# Side-chain swaps in a nanobody against a phage tail terminator-like protein

The target was a phage tail terminator-like protein from Chromobacterium: MAIRRALESRLLAWADARELPVAWEAVAFTPPAGAYLKVFLMPAEPVNMDLDSGIREYGLFQVSICTPSGVGPQQAESLADELRDVFAVDEVIGPVRISKTPYRSPGLPSDTHFIVPVTIRYSTI

The starting nanobody, numbered sequentially along its chain, was: QVQLVESGGGLVQPGGSLRLSCVASGFTVSDSNMNWFRQAPGKEREFVAGVVAFDDYTYYADSVKGRFTVSRDDAKNTVYLQMNSLKPEDTGVYYCKRTDVDTYSYLWGQGTQVTVSS

Predicted starting complex, target first:
């Protein structure tokens, strides 16, 4: 099972429940006026383990929560807190385990959206 | 062709139970995220419950937690929604939705009516 597929499937379950459009990496997307998500997967260089462990892969799955600007940060912050529960530390998602509590970066204003990046660290099992 | 067919709706008294079925053809249900939504007349469609592709992870709207259970039977290529302790506010048309994570596409069924009234 591919790491991207597993992480995106779990995110999509959460996003579908809220009818949040998702800007998938390298897929054409027109941002809506309302809230949406933007995703990016950043695999790290594999680490060889001695003896019985084999090769472990680590990486980051970044989910940016984009909410309409001009109405305050509450929606983005609430969604970020929910994502922390979806990708809680030690959660097993397909071939990976979430290795740290997801980190919410400070929100970034823009002309159209307020953007809260959430960084999810994982490693293969 | 790819198709979803819901069934099992009907009229039931408050406190009663129903089991909805969503039978899929043209694809394997375990390869897609499968969701239940509902829509009452004059209201927006709302999420009810779902199950994740390749996984047994299930998730629920707060309004149905503890009362509804979603499940998947891969041998029958079917997703179920067991609805217990039904309330009048559960009335609506229940839709099965497929989301394909490999193609980023959606498919909706035509819906099945659930009516909860005394």
């Amino acid at each position: 099972m591919a790491i991207r597929r597993a992480l995106e499937s779990r995110l999509l379950a959460w996003a579908d429940a809220r009818e949040l459009p998702v800007a998938w990496e390298a897929v054409a997307f027109t941002p809506p006026a309302g809230a949406y998500l933007k995703v990016f997967l950043m695999p790290a260089e594999p680490v060889n383990m001695d003896l019985d462990s084999g090769i472990r892969e680590y990486g980051l799955f970044q989910v940016s929560i984009c909410t309409p600007s001009g109405v305050g940060p509450q929606q983005a912050e609430s969604l970020a807190d929910e994502l922390r529960d979806v990708f809680a530390v030690d959660e097993v998602i397909g071939p990976v385990r979430i290795s740290k509590t997801p980190y919410r970066s400070p929100g970034l204003p823009s002309d159209t959206h307020f953007i809260v990046p959430v960084t999810i660290r994982y490693s293969t099992i | 062709q790819v198709q979803l067919v819901e069934s099992g709706g009907g009229l039931v008294q408050p406190g009663g139970s129903l089991r909805l079925s969503c039978v899929a053809s043209g694809f394997t249900v375990s390869d897609s995220n499968m969701n239940w939504f509902r829509q009452a007349p004059g209201k927006e469609r709302e999420f009810v419950a779902g199950v994740v592709a390749f996984d047994d992870y299930t998730y629920y709207a707060d309004s149905v937690k503890g009362r509804f259970t979603v499940s998947r039977d891969d041998a029958k290529n079917t997703v179920y929604l067991q609805m217990n302790s039904l309330k009048p506010e559960d009335t609506g048309v229940y839709y099965c939705k497929r989301t394909d994570v490999d193609t980023y596409s959606y498919l909706w069924g035509q819906g099945t009516q659930v009516t909860v009234s005394s």

All structures here were predicted, and every outcome reflects a computed assessment of the interface rather than a measurement.

## 1. Y104G

The Y104G swap in CDR3 ranked far lower than the starting design, the first baseline. Binder Tyr104 had hydrogen-bonded to target Glu8 and rested against Trp24 and Val27 in a target loop. Glycine offers neither ring nor hydroxyl, which probably explains why the mutant could not be placed reliably on the target.

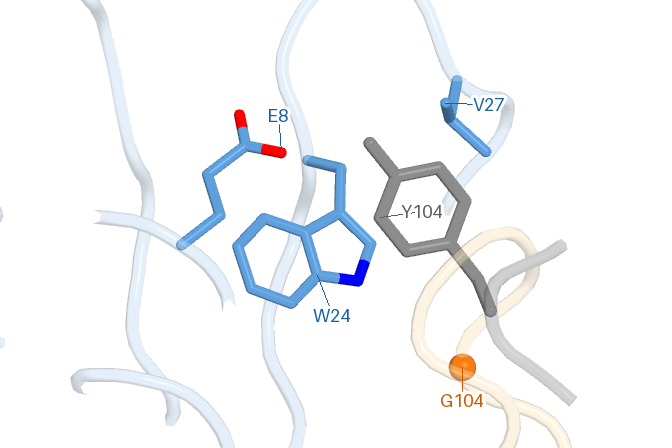
Y104G beside target Glu8, Trp24 and Val27, with the old side chain in gray, the new in orange and target residues in blue. These views use one predicted model apiece and draw its polar contacts as dashes; the text follows the consensus of the predictions, so the two can differ.

## 2. V52I/F54Y

Together, the CDR2 swaps V52I/F54Y were predicted to weaken binding. Binder Val52 had lain against target Ser9 and Arg10, and Phe54 against Met1 and Arg5. Both replacements add bulk, but the mutant's binding geometry was uncertain, and neither swap could be singled out.

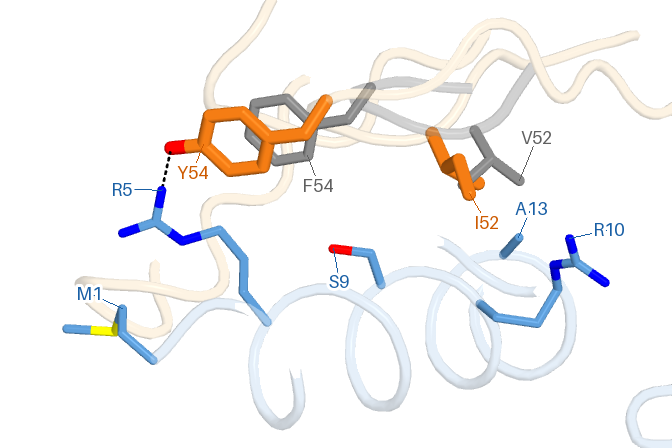
V52I/F54Y with target Met1, Arg5, Ser9, Arg10 and Ala13.

## 3. D55E/Y59F

Predicted binding was stronger with D55E/Y59F, also in CDR2, and this mutant became the baseline. Binder Glu55 kept aspartate's salt bridge to target Arg10 on a longer side chain. Binder Tyr59 had touched target Ala13 and Ala17, whereas Phe59 met Ala13, Trp14 and Val86. This nonpolar patch may suit a ring without a hydroxyl, although either swap could have supplied the gain.

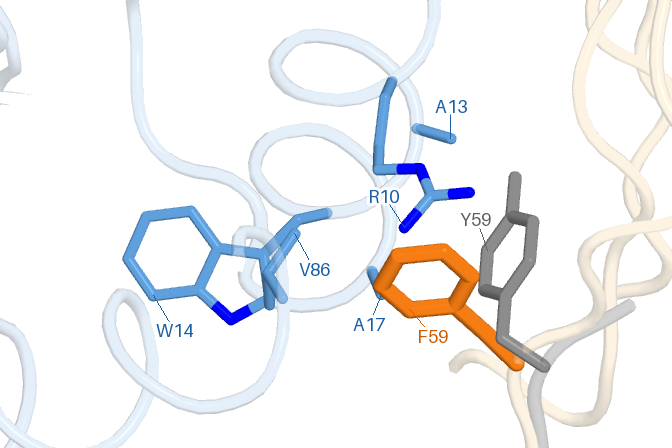
Y59F with target Arg10, Ala13, Trp14, Ala17 and Val86.

## 4. N35K/E55I

The N35K/E55I mutant ranked about level with the baseline and was not kept. In CDR1, Asn35 had only grazed target Asp16, while Lys35 formed a salt bridge with it. Binder Ile55 gave up the bridge to target Arg10 and instead nestled against Ala6, Ser9, Arg10, Ile93 and Gly94. Binder Val52 also lost contacts, so gains and losses may have cancelled.

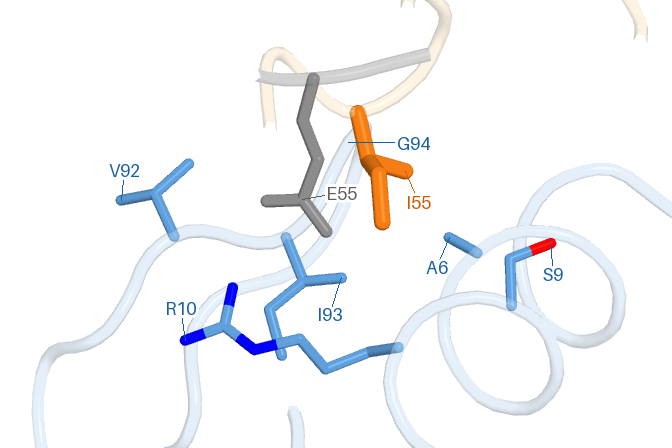
E55I with target Ala6, Ser9, Arg10, Val92, Ile93 and Gly94.

## 5. F54Y

On its own, F54Y was computed to be unfavorable. Binder Phe54 had leaned on target Arg5; tyrosine kept that contact, added a hydrogen bond to it and reached Met1. These additions did not explain the decline, but showed that an extra hydrogen bond need not improve a design.

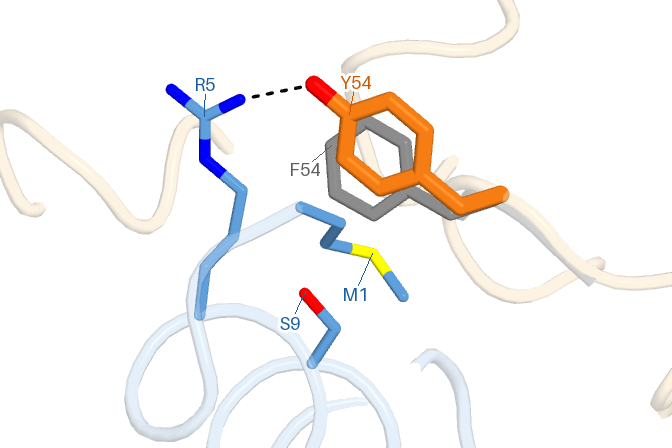
F54Y with target Met1, Arg5 and Ser9.

## 6. Y57K

With Y57K in CDR2, the design ranked higher and became the new baseline. Both tyrosine and lysine lay against target Arg10, and lysine brought a like charge close to it, which would ordinarily repel. The acidic target residues Asp85 and Glu91 nearby may have compensated, though no salt bridge to either appeared in this model.

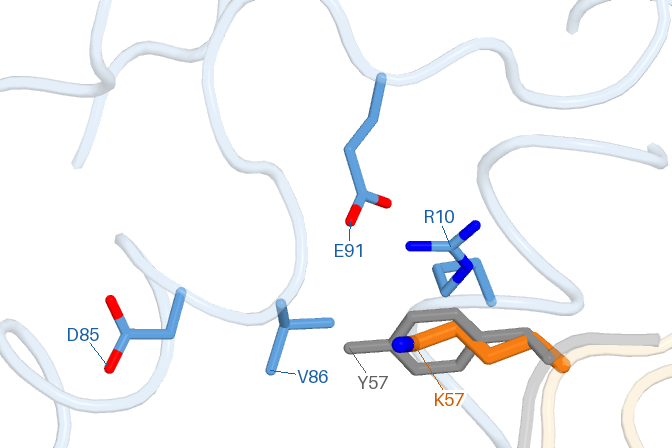
Y57K with target Arg10, Asp85, Val86 and Glu91.

## 7. T58K

The T58K swap left predicted binding essentially unchanged and was not carried forward. Neither threonine nor lysine at this CDR2 position made a lasting contact with the target, so the added charge presumably had little to act on.

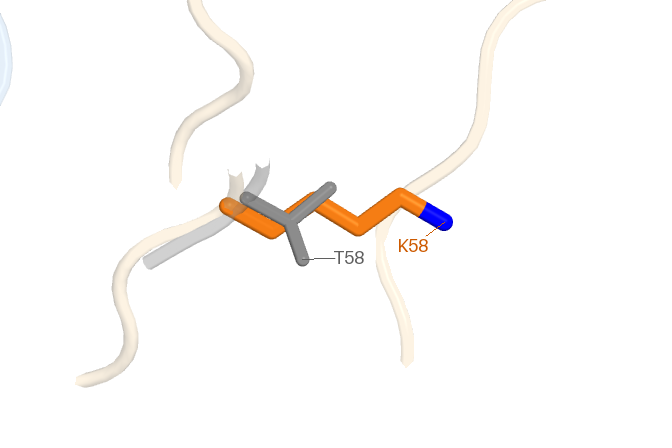
T58K, with no target residue close enough to be drawn.

## 8. N35R

The N35R mutant was far inferior by the score. In the current baseline, binder Asn35 hydrogen-bonded to target Asp16. Arginine made a salt bridge instead, but binder Thr99 lost its hydrogen bond to Asp16 and Val101 lost contact with target Leu12. Since lysine had been tolerated alongside E55I, the trouble may have been arginine's broad guanidinium group rather than charge itself.

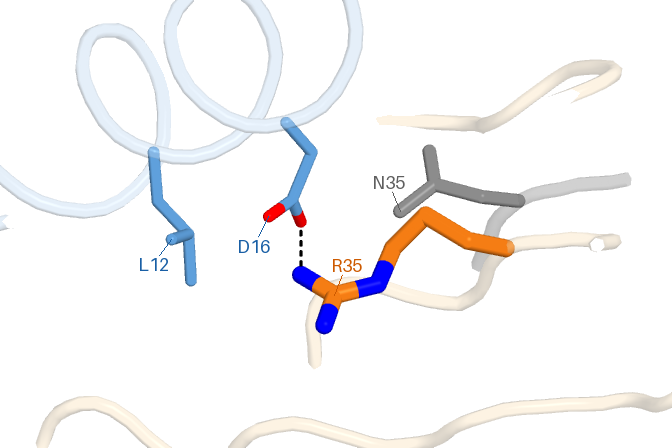
N35R with target Leu12 and Asp16.

## 9. N33K/Y104W

Combining N33K in CDR1 with Y104W in CDR3 was predicted to weaken binding greatly. Binder Asn33 had hydrogen-bonded to the backbone of target Ser9, while Tyr104 had engaged Glu8, Trp24 and Val27. Larger residues might have disturbed either site, but no dependable arrangement of the complex emerged, and their effects could not be separated.

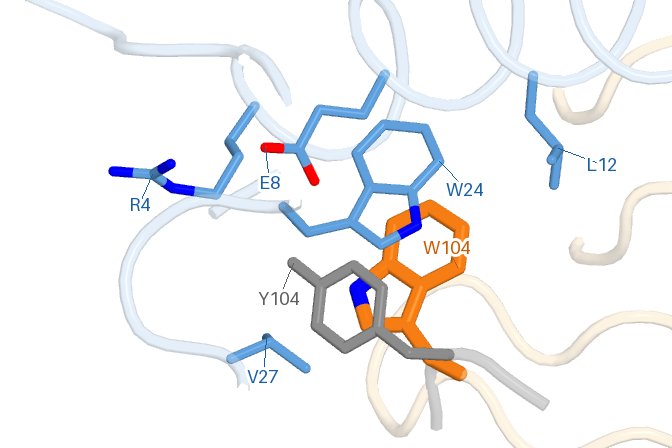
Y104W with target Arg4, Glu8, Leu12, Trp24 and Val27.

## 10. V52G

Predicted binding was weaker with V52G. Binder Val52 had covered Ser9 and Ala13 on a target helix, whereas glycine only brushed Ala13. Binder Asn33 and Asn35 also lost their hydrogen bonds, suggesting that valine helped seat the nanobody. New salt bridges, from binder Arg45 to target Glu19 and binder Lys57 to target Glu91, did not make up the difference.

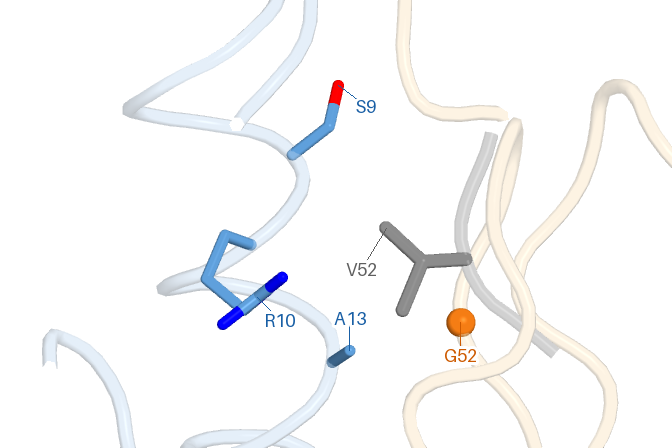
V52G with target Ser9, Arg10 and Ala13.

## 11. K57W

The K57W swap was computed to be strongly unfavorable. Tryptophan still lay against target Arg10 and removed the like-charge pairing. However, binder Phe59 lost target Ala13 and Val86, and binder Asn35 lost its hydrogen bond to Asp16. The bulky ring may have shifted the surrounding interface.

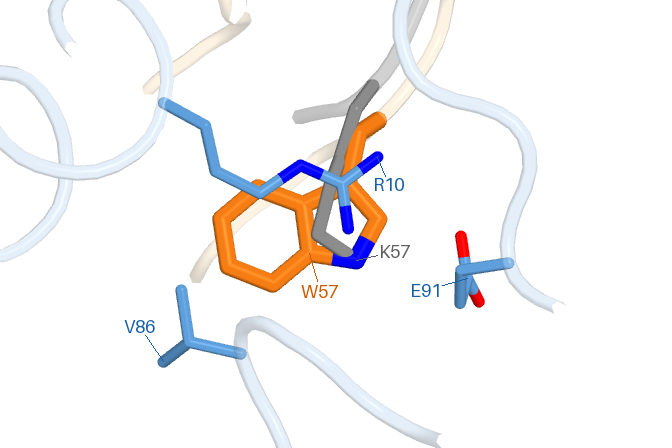
K57W with target Arg10, Val86 and Glu91.

## 12. V101I

V101I in CDR3 made no clear difference to the ranking, so valine stayed. Both side chains touched target Arg5, Glu8, Leu12 and Trp24, suggesting room for an extra carbon but little reward for it. Elsewhere, binder Asn33 and Phe47 gained contacts, while Phe59 lost target Val86 and Thr99 lost its hydrogen bond.

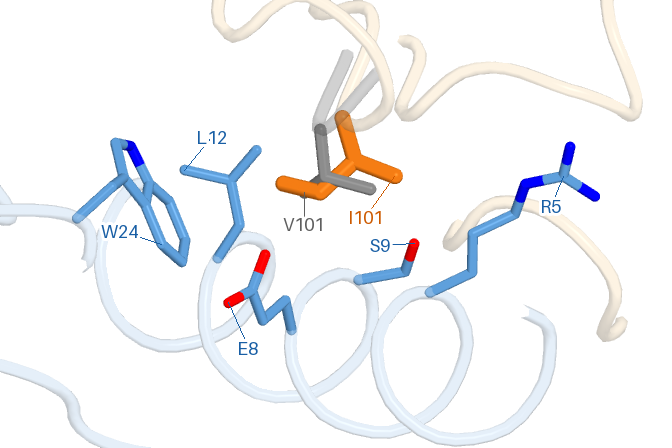
V101I with target Arg5, Glu8, Ser9, Leu12 and Trp24.

## 13. K57Q

The K57Q mutant ranked far below the baseline. Glutamine replaced the like-charge contact with a hydrogen bond to target Arg10, while binder Phe59 lost target Val86. Lysine had now outranked tyrosine, tryptophan and glutamine, all uncharged. Its positive charge near target Glu91 offered a plausible common explanation, though the direct contacts did not establish it.

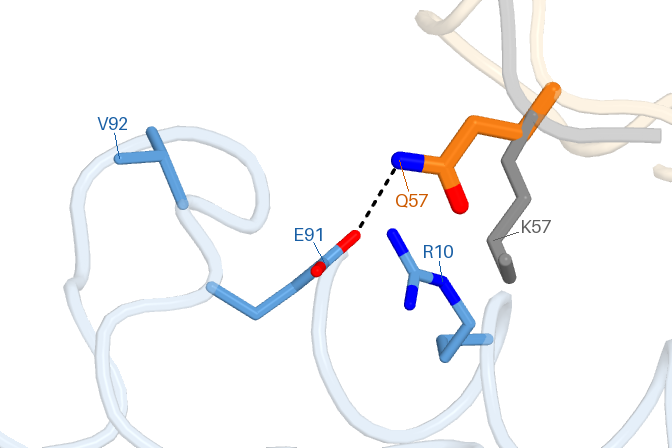
K57Q with target Arg10, Glu91 and Val92.

## 14. D102W

Introducing D102W in CDR3 gave a mutant that was inferior by the score. Binder Asp102 had both touched target Arg5 and formed a salt bridge with it. Tryptophan preserved only the packing, so this arginine appeared to prefer an acidic partner at this position to a large ring.

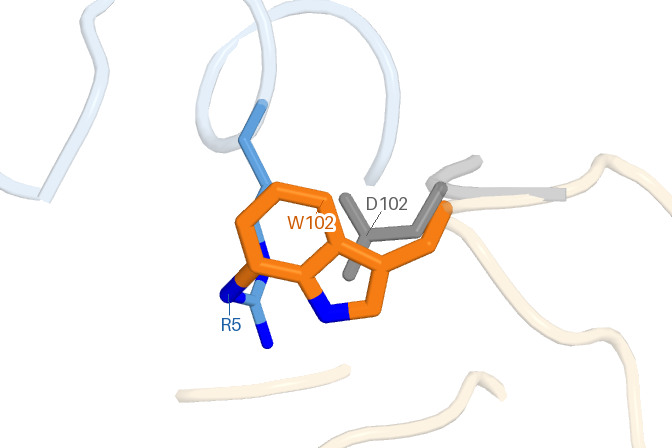
D102W with target Arg5.

## 15. Y104F

The Y104F swap was predicted to weaken binding. Without the hydroxyl, the binder's ring lost the hydrogen bond to target Glu8 and the contact with Val27, settling against Leu12 and Trp24. Binder Asn35 also lost its bond to Asp16. Set beside the much larger decline with glycine in the starting design, this suggested that both ring and hydroxyl contributed.

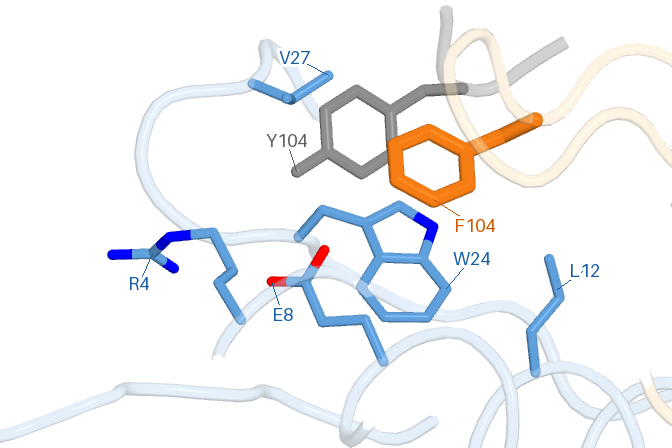
Y104F with target Arg4, Glu8, Leu12, Trp24 and Val27.

## 16. T99S

T99S in CDR3 was computed to be favorable and was kept. Serine retained threonine's contact with target Leu12 and its hydrogen bond to Asp16. Binder Tyr106 now reached Leu12 as well, and binder Asn33 rested against Ser9. Removing a methyl group may have let these neighbors settle closer.

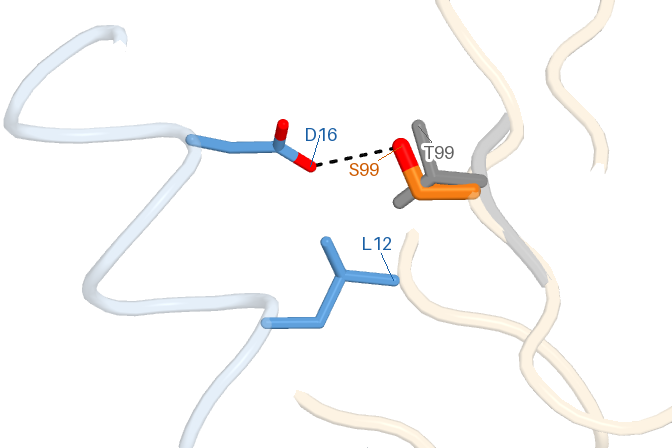
T99S with target Leu12 and Asp16.

## What the target favored

The best design carried D55E/Y57K/Y59F/T99S, ranked far higher than the start and had a confidently predicted interface.

Its sequence was: QVQLVESGGGLVQPGGSLRLSCVASGFTVSDSNMNWFRQAPGKEREFVAGVVAFEDKTFYADSVKGRFTVSRDDAKNTVYLQMNSLKPEDTGVYYCKRSDVDTYSYLWGQGTQVTVSS

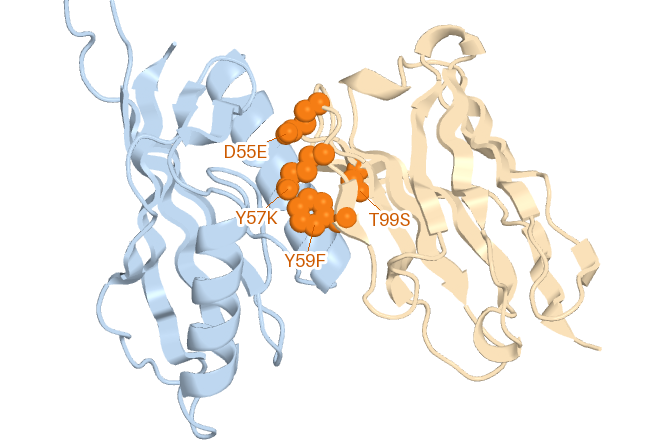
The whole final complex, with the target in pale blue, the binder in pale orange and side chains that differ from the start as orange spheres.

The predictions favored a binder that matched the target's helical surface from Arg5 to Ala17. Acidic binder residues paired with its arginines, Asp102 with Arg5 and Glu55 with Arg10, although isoleucine at 55 was tolerated alongside N35K. Target Asp16 took a salt bridge from binder Lys97 and hydrogen bonds from the small polar Asn35 and Ser99, while binder Asn33 bonded to the backbone of Ser9. Lysine was the preferred residue at binder position 57, despite neighboring target Arg10.

For packing, the models favored compact hydrophobic residues at binder positions 52 and 101, and phenylalanine at 54 against target Arg5. Binder Phe59, introduced together with Glu55, covered target Ala13, Trp14, Ala17 and Val86. Position 104 favored tyrosine, with its ring on target Trp24 and Val27 and its hydroxyl toward Glu8.

The predictions argued against glycine at binder positions 52 and 104, phenylalanine at 104, arginine at 35, tyrosine at 54, uncharged replacements at 57 and tryptophan at 102. A new hydrogen bond or salt bridge was no guarantee of a higher rank, particularly when neighboring contacts were lost.